Target, the putative acyl-CoA thioester hydrolase YkhA from Bacillales: MSLTPKKPAESQVEMADIILPAQTNALGTIFGGEVMSYVDRIASIAASRHSGQSVVTASFDSLDFLSPIRLGEVILLRAVVTWTGRTSMEIMVTIEAENSRTGERRVTGVSFLTFVAVDHAGRPVEVPPLEPETDAEKYQFELAKDRAAHRKQRREKFVY

Starting binder, a nanobody (VHH): QVQLVESGGGLVQAGGSLRLSCAASGSTISKYDMGWYRQAPGKQRELVAVILLFGRTRYADSVEGRSTISSDNAKNTVYLQLSSLKPEDTAVYYCNAFDHSLSGKPPNELYWGQGTQVTVSS

This is the structural model for those sequences.
């Protein structure tokens, strides 16, 4: 019996945190590894909500930084499922920085990750198909199909 | 809210070239993923090319090697250069902009232009 499709809104996740000294280099900008940690965690929550299962990170497909995030700024993240395979999910994570004094926000990065749903034995399990609803969600889904096809081509090419 | 106006369409001979323009107003194109899509009669709208926030580009297989997407921030305009045109390239070409901002209403909004017709004669 096939799984009931889920809409992106059912699994989307938002979070905010303030950047602390322990997370920054001597120039007061957040380490890239700290950003990756935020991204991986919020993306895993979206993937878990979509699948109803435990998930594992299959790949960090891309993370593009537009600008540094500084000590005392607020980091804002939103994770959205953009595509599903049989057992896998692509998550898009948008990263913003907010100036805590003025409230001004800027997009500072975008990331795409692939997660796989797993059972208690760590074996891949099927996930609900994604059902994009809005025009913007359908747009991202179509682009994600293209990204997924390119990921598969890269794997076959490098399988050596 | 960004508004997009396409231009540069028209009738062109097979094997010819055409440059489409997408002029943006109300916002700067540097805030968006900017793309070109096309729709032939009776077909679904399909990707032609996209330029992402970081300048990374993606092209549909059908136009790879004969198309170039580019932007000019000073003119707030995105271009699609098409060459070696074929009759199957005949379509209405649409520009779009995807907003990654989380503070939009609604967030992650998608904007489309009205389209420009390209007709390639054999």
């Amino acid at each position: 019996m096939s799984l009931t499709p889920k809409k992106p809104a059912e699994s989307q996740v938002e979070m905010a945190d303030i950047i602390l000294p322990a997370q920054t280099n001597a120039l007061g900008t957040i380490f890239g590894g700290e950003v990756m940690s935020y991204v991986d965690r919020i993306a895993s929550i979206a993937a878990s909500r979509h699948s109803g299962q435990s998930v594992v990170t299959a790949s960090f497909d891309s993370l593009d930084f537009l600008s540094p995030i500084r000590l005392g700024e607020v980091i804002l993240l939103r994770a959205v499922v953009t595509w599903t395979g049989r057992t896998s999910m692509e998550i898009m994570v948008t990263i913003e920085a907010e100036n805590s004094r003025t409230g001004e926000r800027r997009v500072t990065g975008v990331s795409f990750l692939t997660f796989v749903a797993v059972d208690h034995a760590g074996r891949p399990v099927e996930v609900p198909p994604l059902e994009p609803e809005t025009d913007a969600e359908k747009y991202q889904f179509e682009l994600a199909k293209d990204r997924a096809a390119h990921r598969k081509q890269r794997r076959e090419k490098f399988v050596y | 809210q960004v508004q997009l106006v396409e231009s540069g369409g028209g009738l062109v001979q097979a094997g010819g070239s055409l440059r489409l323009s997408c002029a943006a107003s109300g916002s700067t194109i540097s805030k968006y993923d900017m793309g070109w899509y096309r729709q032939a009669p009776g077909k679904q709208r399909e990707l032609v090319a996209v330029i992402l926030l970081f300048g990374r580009t993606r092209y549909a297989d059908s136009v790879e090697g004969r198309s170039t997407i580019s932007s000019d921030n000073a003119k707030n305009t995105v271009y699609l250069q098409l060459s070696s045109l074929k009759p199957e390239d005949t379509a209405v070409y649409y520009c779009n902009a995807f907003d990654h901002s989380l503070s939009g209403k609604p967030p992650n909004e998608l904007y489309w232009g009205q389209g420009t017709q390209v007709t390639v004669s054999s």

Residues are numbered sequentially along each chain, with no antibody numbering scheme. The site on the target combines strands, including D64, R78, M92, T94, E96, V107 and V110, with loop residue L66 and a helical stretch from D135 to H150. The nanobody meets it mainly through CDR2 and CDR3, with help from framework residues Y37 and W112.

All structures and shifts in binding here come from computation, not experiment. Each candidate is built from and compared with the parent sequence, meaning the best one up to that point.

What does S103A do in CDR3? Predicted binding is essentially unchanged. Serine only grazes the target's E96 and R105, and alanine does the same, so the hydroxyl appears to add little. The parent sequence stays as it is.

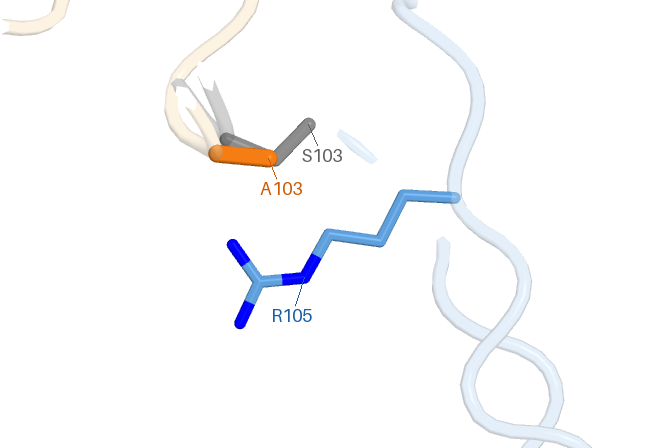
S103A beside target R105, with the old side chain in gray, the new one in orange and target residues in blue. Only one of the repeated predictions is pictured each time, with dashes for its possible hydrogen bonds; a bond that most other predictions lack is treated as absent in the text.

How about F54K+L110W? This pair is predicted to weaken binding sharply, and the complex cannot be modelled reliably. In the parent sequence, CDR2's F54 lies against target D64, F65 and L66, while CDR3's L110 rests on D135, A136 and Y139. Lysine gives up an aromatic face and tryptophan may crowd the helix, but either could be responsible.

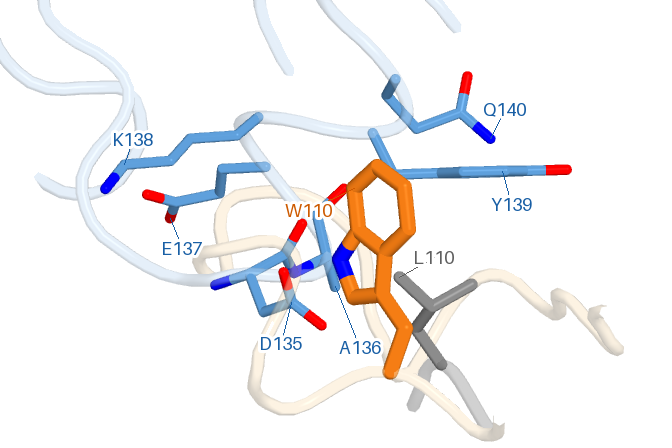
L110W, overlaid on the parent pose, with target D135, A136 and Y139.

What happens with S103A+N108Q? The combination is predicted to strengthen binding and becomes the parent sequence. In CDR3, N108 makes a hydrogen bond to target R78. Glutamine, one carbon longer, keeps that bond, adds another to T94 and lies against R78. Since S103A alone made no difference, the extra reach at 108 is the likely source of the gain.

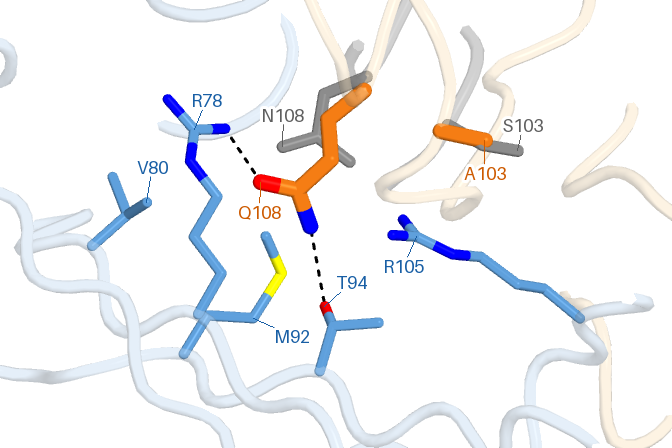
N108Q and S103A with target R78, T94 and R105.

Where does H100V+S101K lead? Binding is predicted to weaken greatly, with no dependable model of the complex. These CDR3 neighbors have different jobs: H100 covers target V107 and V110, and S101 forms a hydrogen bond to E96. Valine may be too short for the first job and lysine too long for the second, despite its complementary charge.

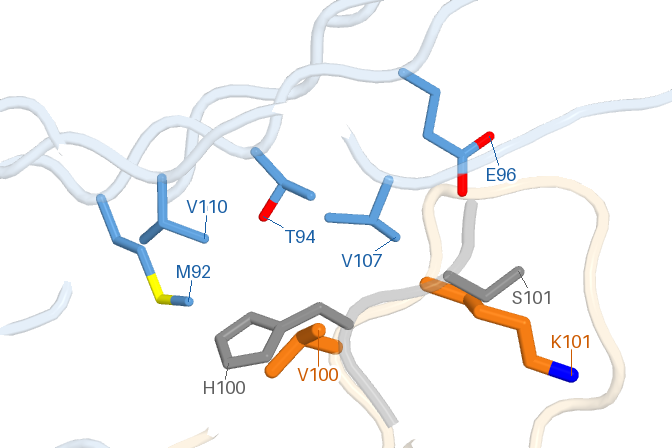
H100V and S101K with target E96, V107 and V110.

And A103R+L110G? A large weakening is predicted, again without a trustworthy pose. Glycine removes the binder side chain that sits against the target's helix. Arginine puts a bulky positive group where alanine only brushed E96 and R105, and might be repelled by the latter. The two effects cannot be separated here.

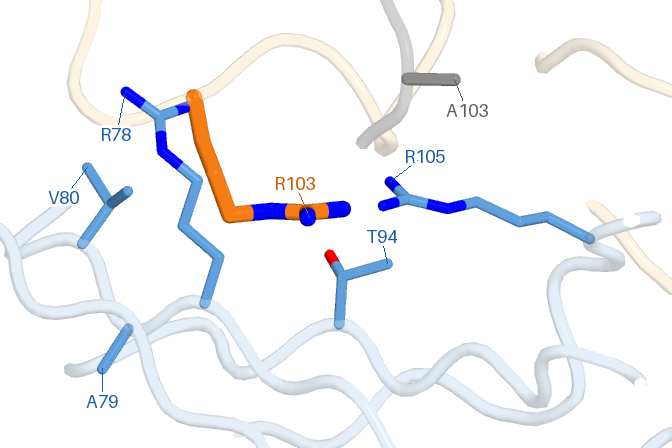
A103R, overlaid on the parent pose, with target R78, T94 and R105.

What comes of D33V+R58S? It is predicted to weaken binding substantially. In CDR1, valine skims target Y139 much as aspartate did. The visible difference is in CDR2, where R58 had a salt bridge to target D146 and a hydrogen bond to H150, and serine holds on to neither. That loss is a plausible cause, though D33V may contribute.

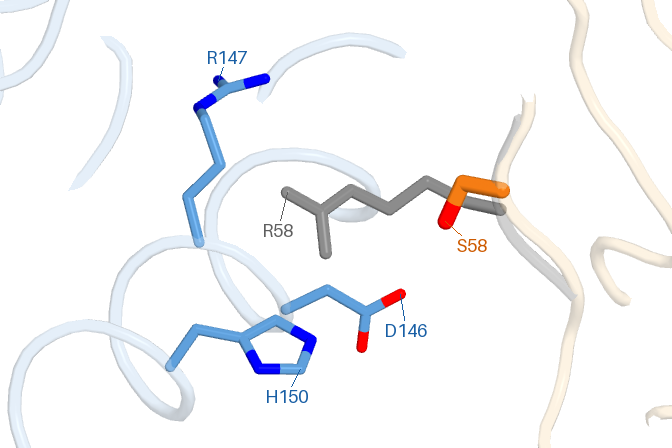
R58S with target D146, R147 and H150.

How does R56Q+A103Y fare? The prediction is for weaker binding. CDR2's R56 forms a salt bridge with target D64, which neutral glutamine only just reaches. Tyrosine at 103 finds no lasting partner despite its size, so the candidate appears to give up a charge pair for nothing in return.

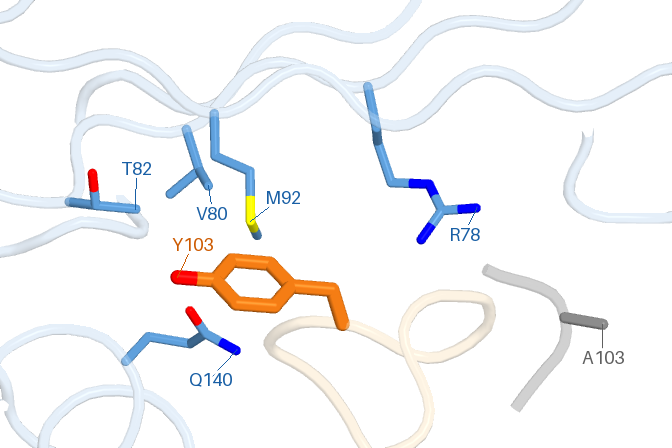
A103Y, with the previous binder overlaid on the new pose, near target R78, V80 and M92.

What about D33G+F54Y? These changes are predicted to weaken binding severely, and the binder's placement becomes uncertain. In the parent sequence, F54 nestles among target D64, L66, G109 and V110, where an added hydroxyl might be hard to fit. Glycine at 33 removes only a light contact with Y139, but could also loosen CDR1.

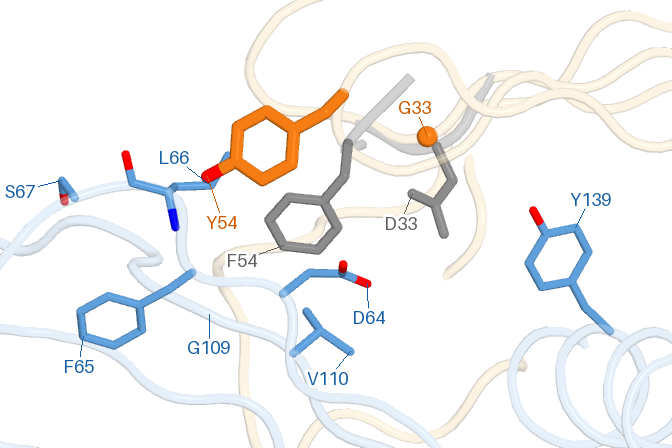
F54Y and D33G, overlaid on the parent pose, with target D64, L66, V110 and Y139.

What does F98Y do on its own? It is predicted to strengthen binding, and it is carried forward. Both rings at this CDR3 position lie against target Y139 and Q140, while the binder's Q108 loses some of its packing against R78. A hydroxyl may suit these partly polar neighbors, but the contacts do not explain the gain.

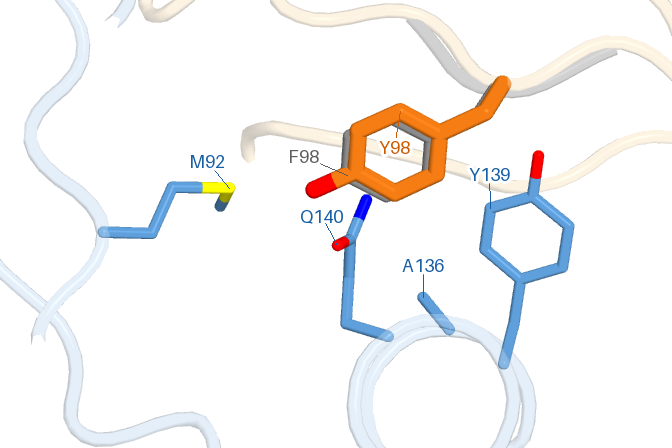
F98Y with target A136, Y139 and Q140.

What is the effect of R58L+S101Q? Predicted binding weakens markedly. Leucine cannot replace the salt bridge to target D146, and glutamine loses serine's hydrogen bond to E96. CDR3 also rearranges its contacts: E109 gains a salt bridge to target R78, while Q108 loses its hydrogen bond there. The new charge pair evidently does not cover the losses.

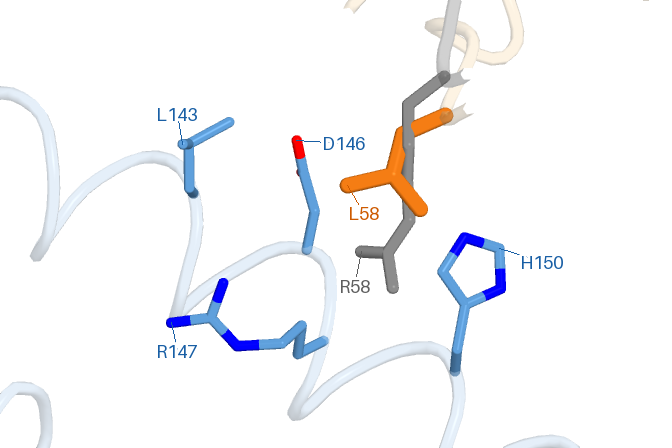
R58L with target L143, D146, R147 and H150.

How does D33G+S101G turn out? It is predicted to weaken binding considerably. The binder loses its light touch on target Y139 at 33 and its hydrogen bond to E96 at 101. Neighboring H100 and L102 also slip from target V107 and R78, respectively, which suggests that S101 may help hold CDR3 in shape.

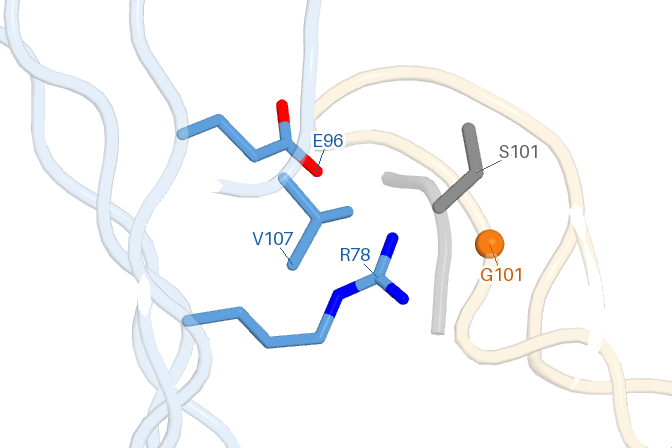
S101G with target R78, E96 and V107.

And L102D+L110F? This candidate is predicted to weaken binding. CDR3's L102 fits against target L76, L77, R78, T94 and E96, with a backbone hydrogen bond to E96. Aspartate gains a salt bridge to R78, but gives up most of that fit and comes close to the like-charged E14. Phenylalanine at 110 keeps leucine's helix partners, so position 102 is the likelier cause.

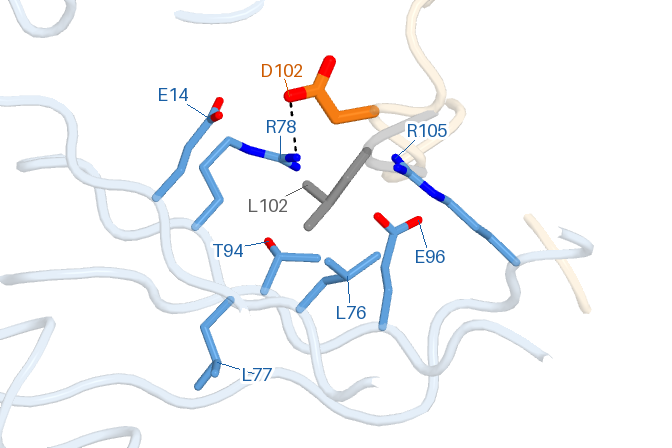
L102D with target E14, L76, R78, T94 and E96.

What follows from L53D+F54H? A steep weakening of binding is predicted. Both changes make CDR2 more polar beside a largely hydrophobic patch. Aspartate draws back from target L66, and histidine keeps D64 and L66 but loses G109 and V110. The binder's R58 also loses its salt bridge to D146 and ends up near the positive R147.

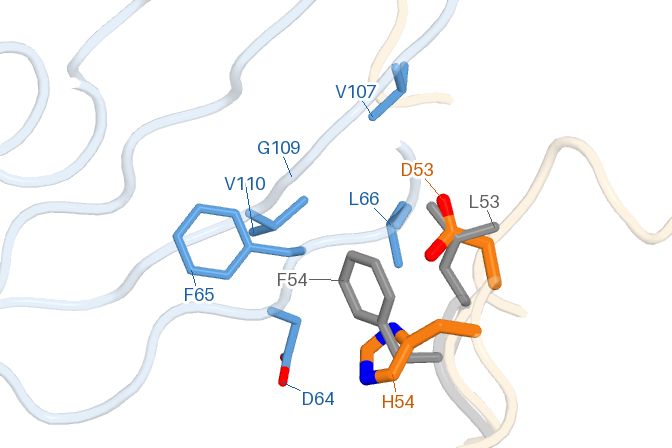
F54H and L53D with target D64, L66, G109 and V110.

Where does N96R+Y98F leave things? Binding is predicted to weaken. Arginine at CDR3 position 96 leans on target Y139, which asparagine hardly reached, but the binder's Y37 loses its own contact with that ring. Phenylalanine at 98 keeps Y139 and Q140 while undoing an earlier favorable change, so the arginine need not be the cause.

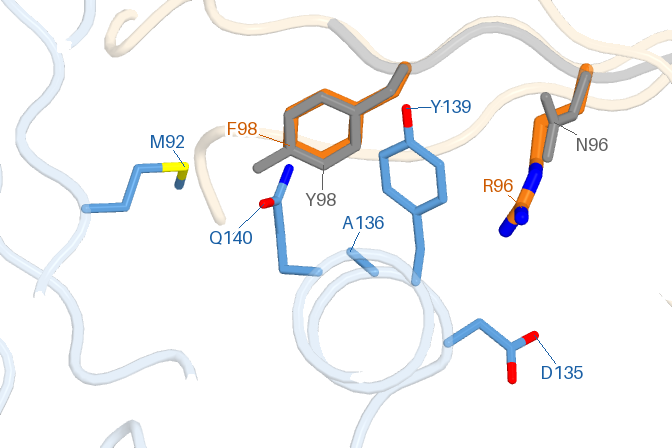
Y98F and N96R with target A136, Y139 and Q140.

What does T28S+H100Y bring? It is predicted to strengthen binding and becomes the parent sequence. Tyrosine keeps histidine's contacts with target V107 and V110 and extends to M92, covering more hydrophobic surface. Elsewhere, the binder's D33 now forms a hydrogen bond to Y139, and Y98 reaches A136. CDR1 position 28 stays clear of the target, so H100Y probably matters more, though it was not tried alone.

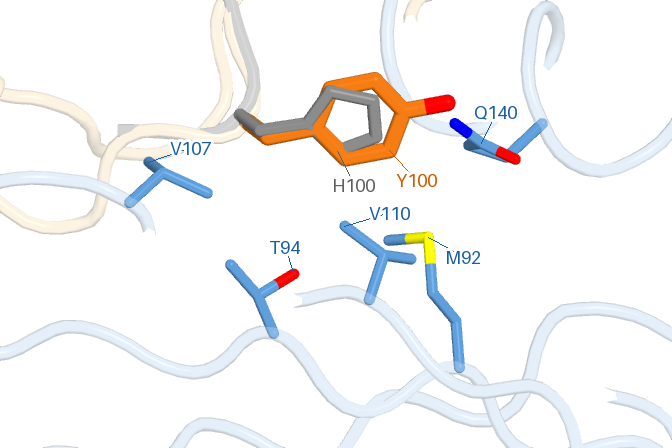
H100Y with target M92, V107 and V110.

How about F54W+S101V? The pair is predicted to weaken binding. Tryptophan keeps target D64 and V110 and trades L66 for F112, while valine has no hydroxyl to offer E96. The binder's Q108 loses its hydrogen bonds to R78 and T94, and W112 loses its bond to D135. Once more, E109 pairs with target R78 without making up the difference.

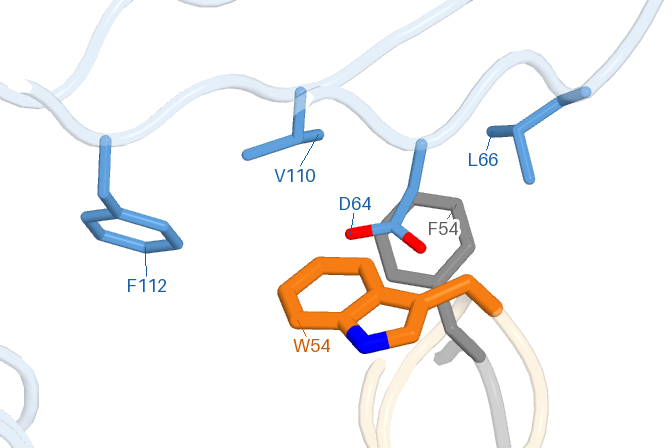
F54W with target D64, L66, V110 and F112.

The best design overall carries T28S+F98Y+H100Y+S103A+N108Q. It is predicted to bind much more strongly than the starting nanobody, and its interface is modelled with confidence.

Final sequence: QVQLVESGGGLVQAGGSLRLSCAASGSSISKYDMGWYRQAPGKQRELVAVILLFGRTRYADSVEGRSTISSDNAKNTVYLQLSSLKPEDTAVYYCNAYDYSLAGKPPQELYWGQGTQVTVSS

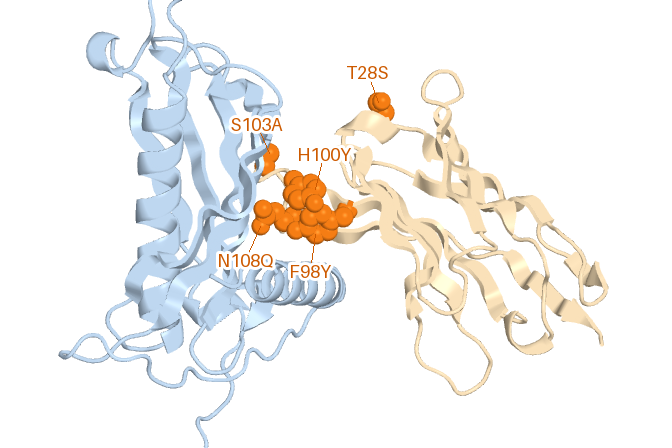
The final complex, with the target in pale blue, the binder in pale orange and the side chains that differ from the start as orange spheres.

So what does this target want from a binder? Across the strands, the predictions favor a CDR3 with tyrosine at 100 over M92, V107 and V110, serine at 101 bonded to E96, a hydrophobic leucine at 102, and glutamine at 108 reaching both R78 and T94. Along the helical stretch, they favor tyrosine at 98 and leucine at 110, with D33 and Y37 also meeting target Y139 and W112 bonding to D135. In CDR2, they favor L53 and F54 against target L66, and arginines at 56 and 58 paired with D64 and D146.

The predictions argue against removing those arginines, putting charge at the hydrophobic positions 53, 54 and 102, or adding bulk at 103. Every candidate that replaced F54 or S101 also fared worse. Those changes all came in pairs, so each individual warning is tentative. The gains came with modest extensions of CDR3 side chains that kept their existing partners.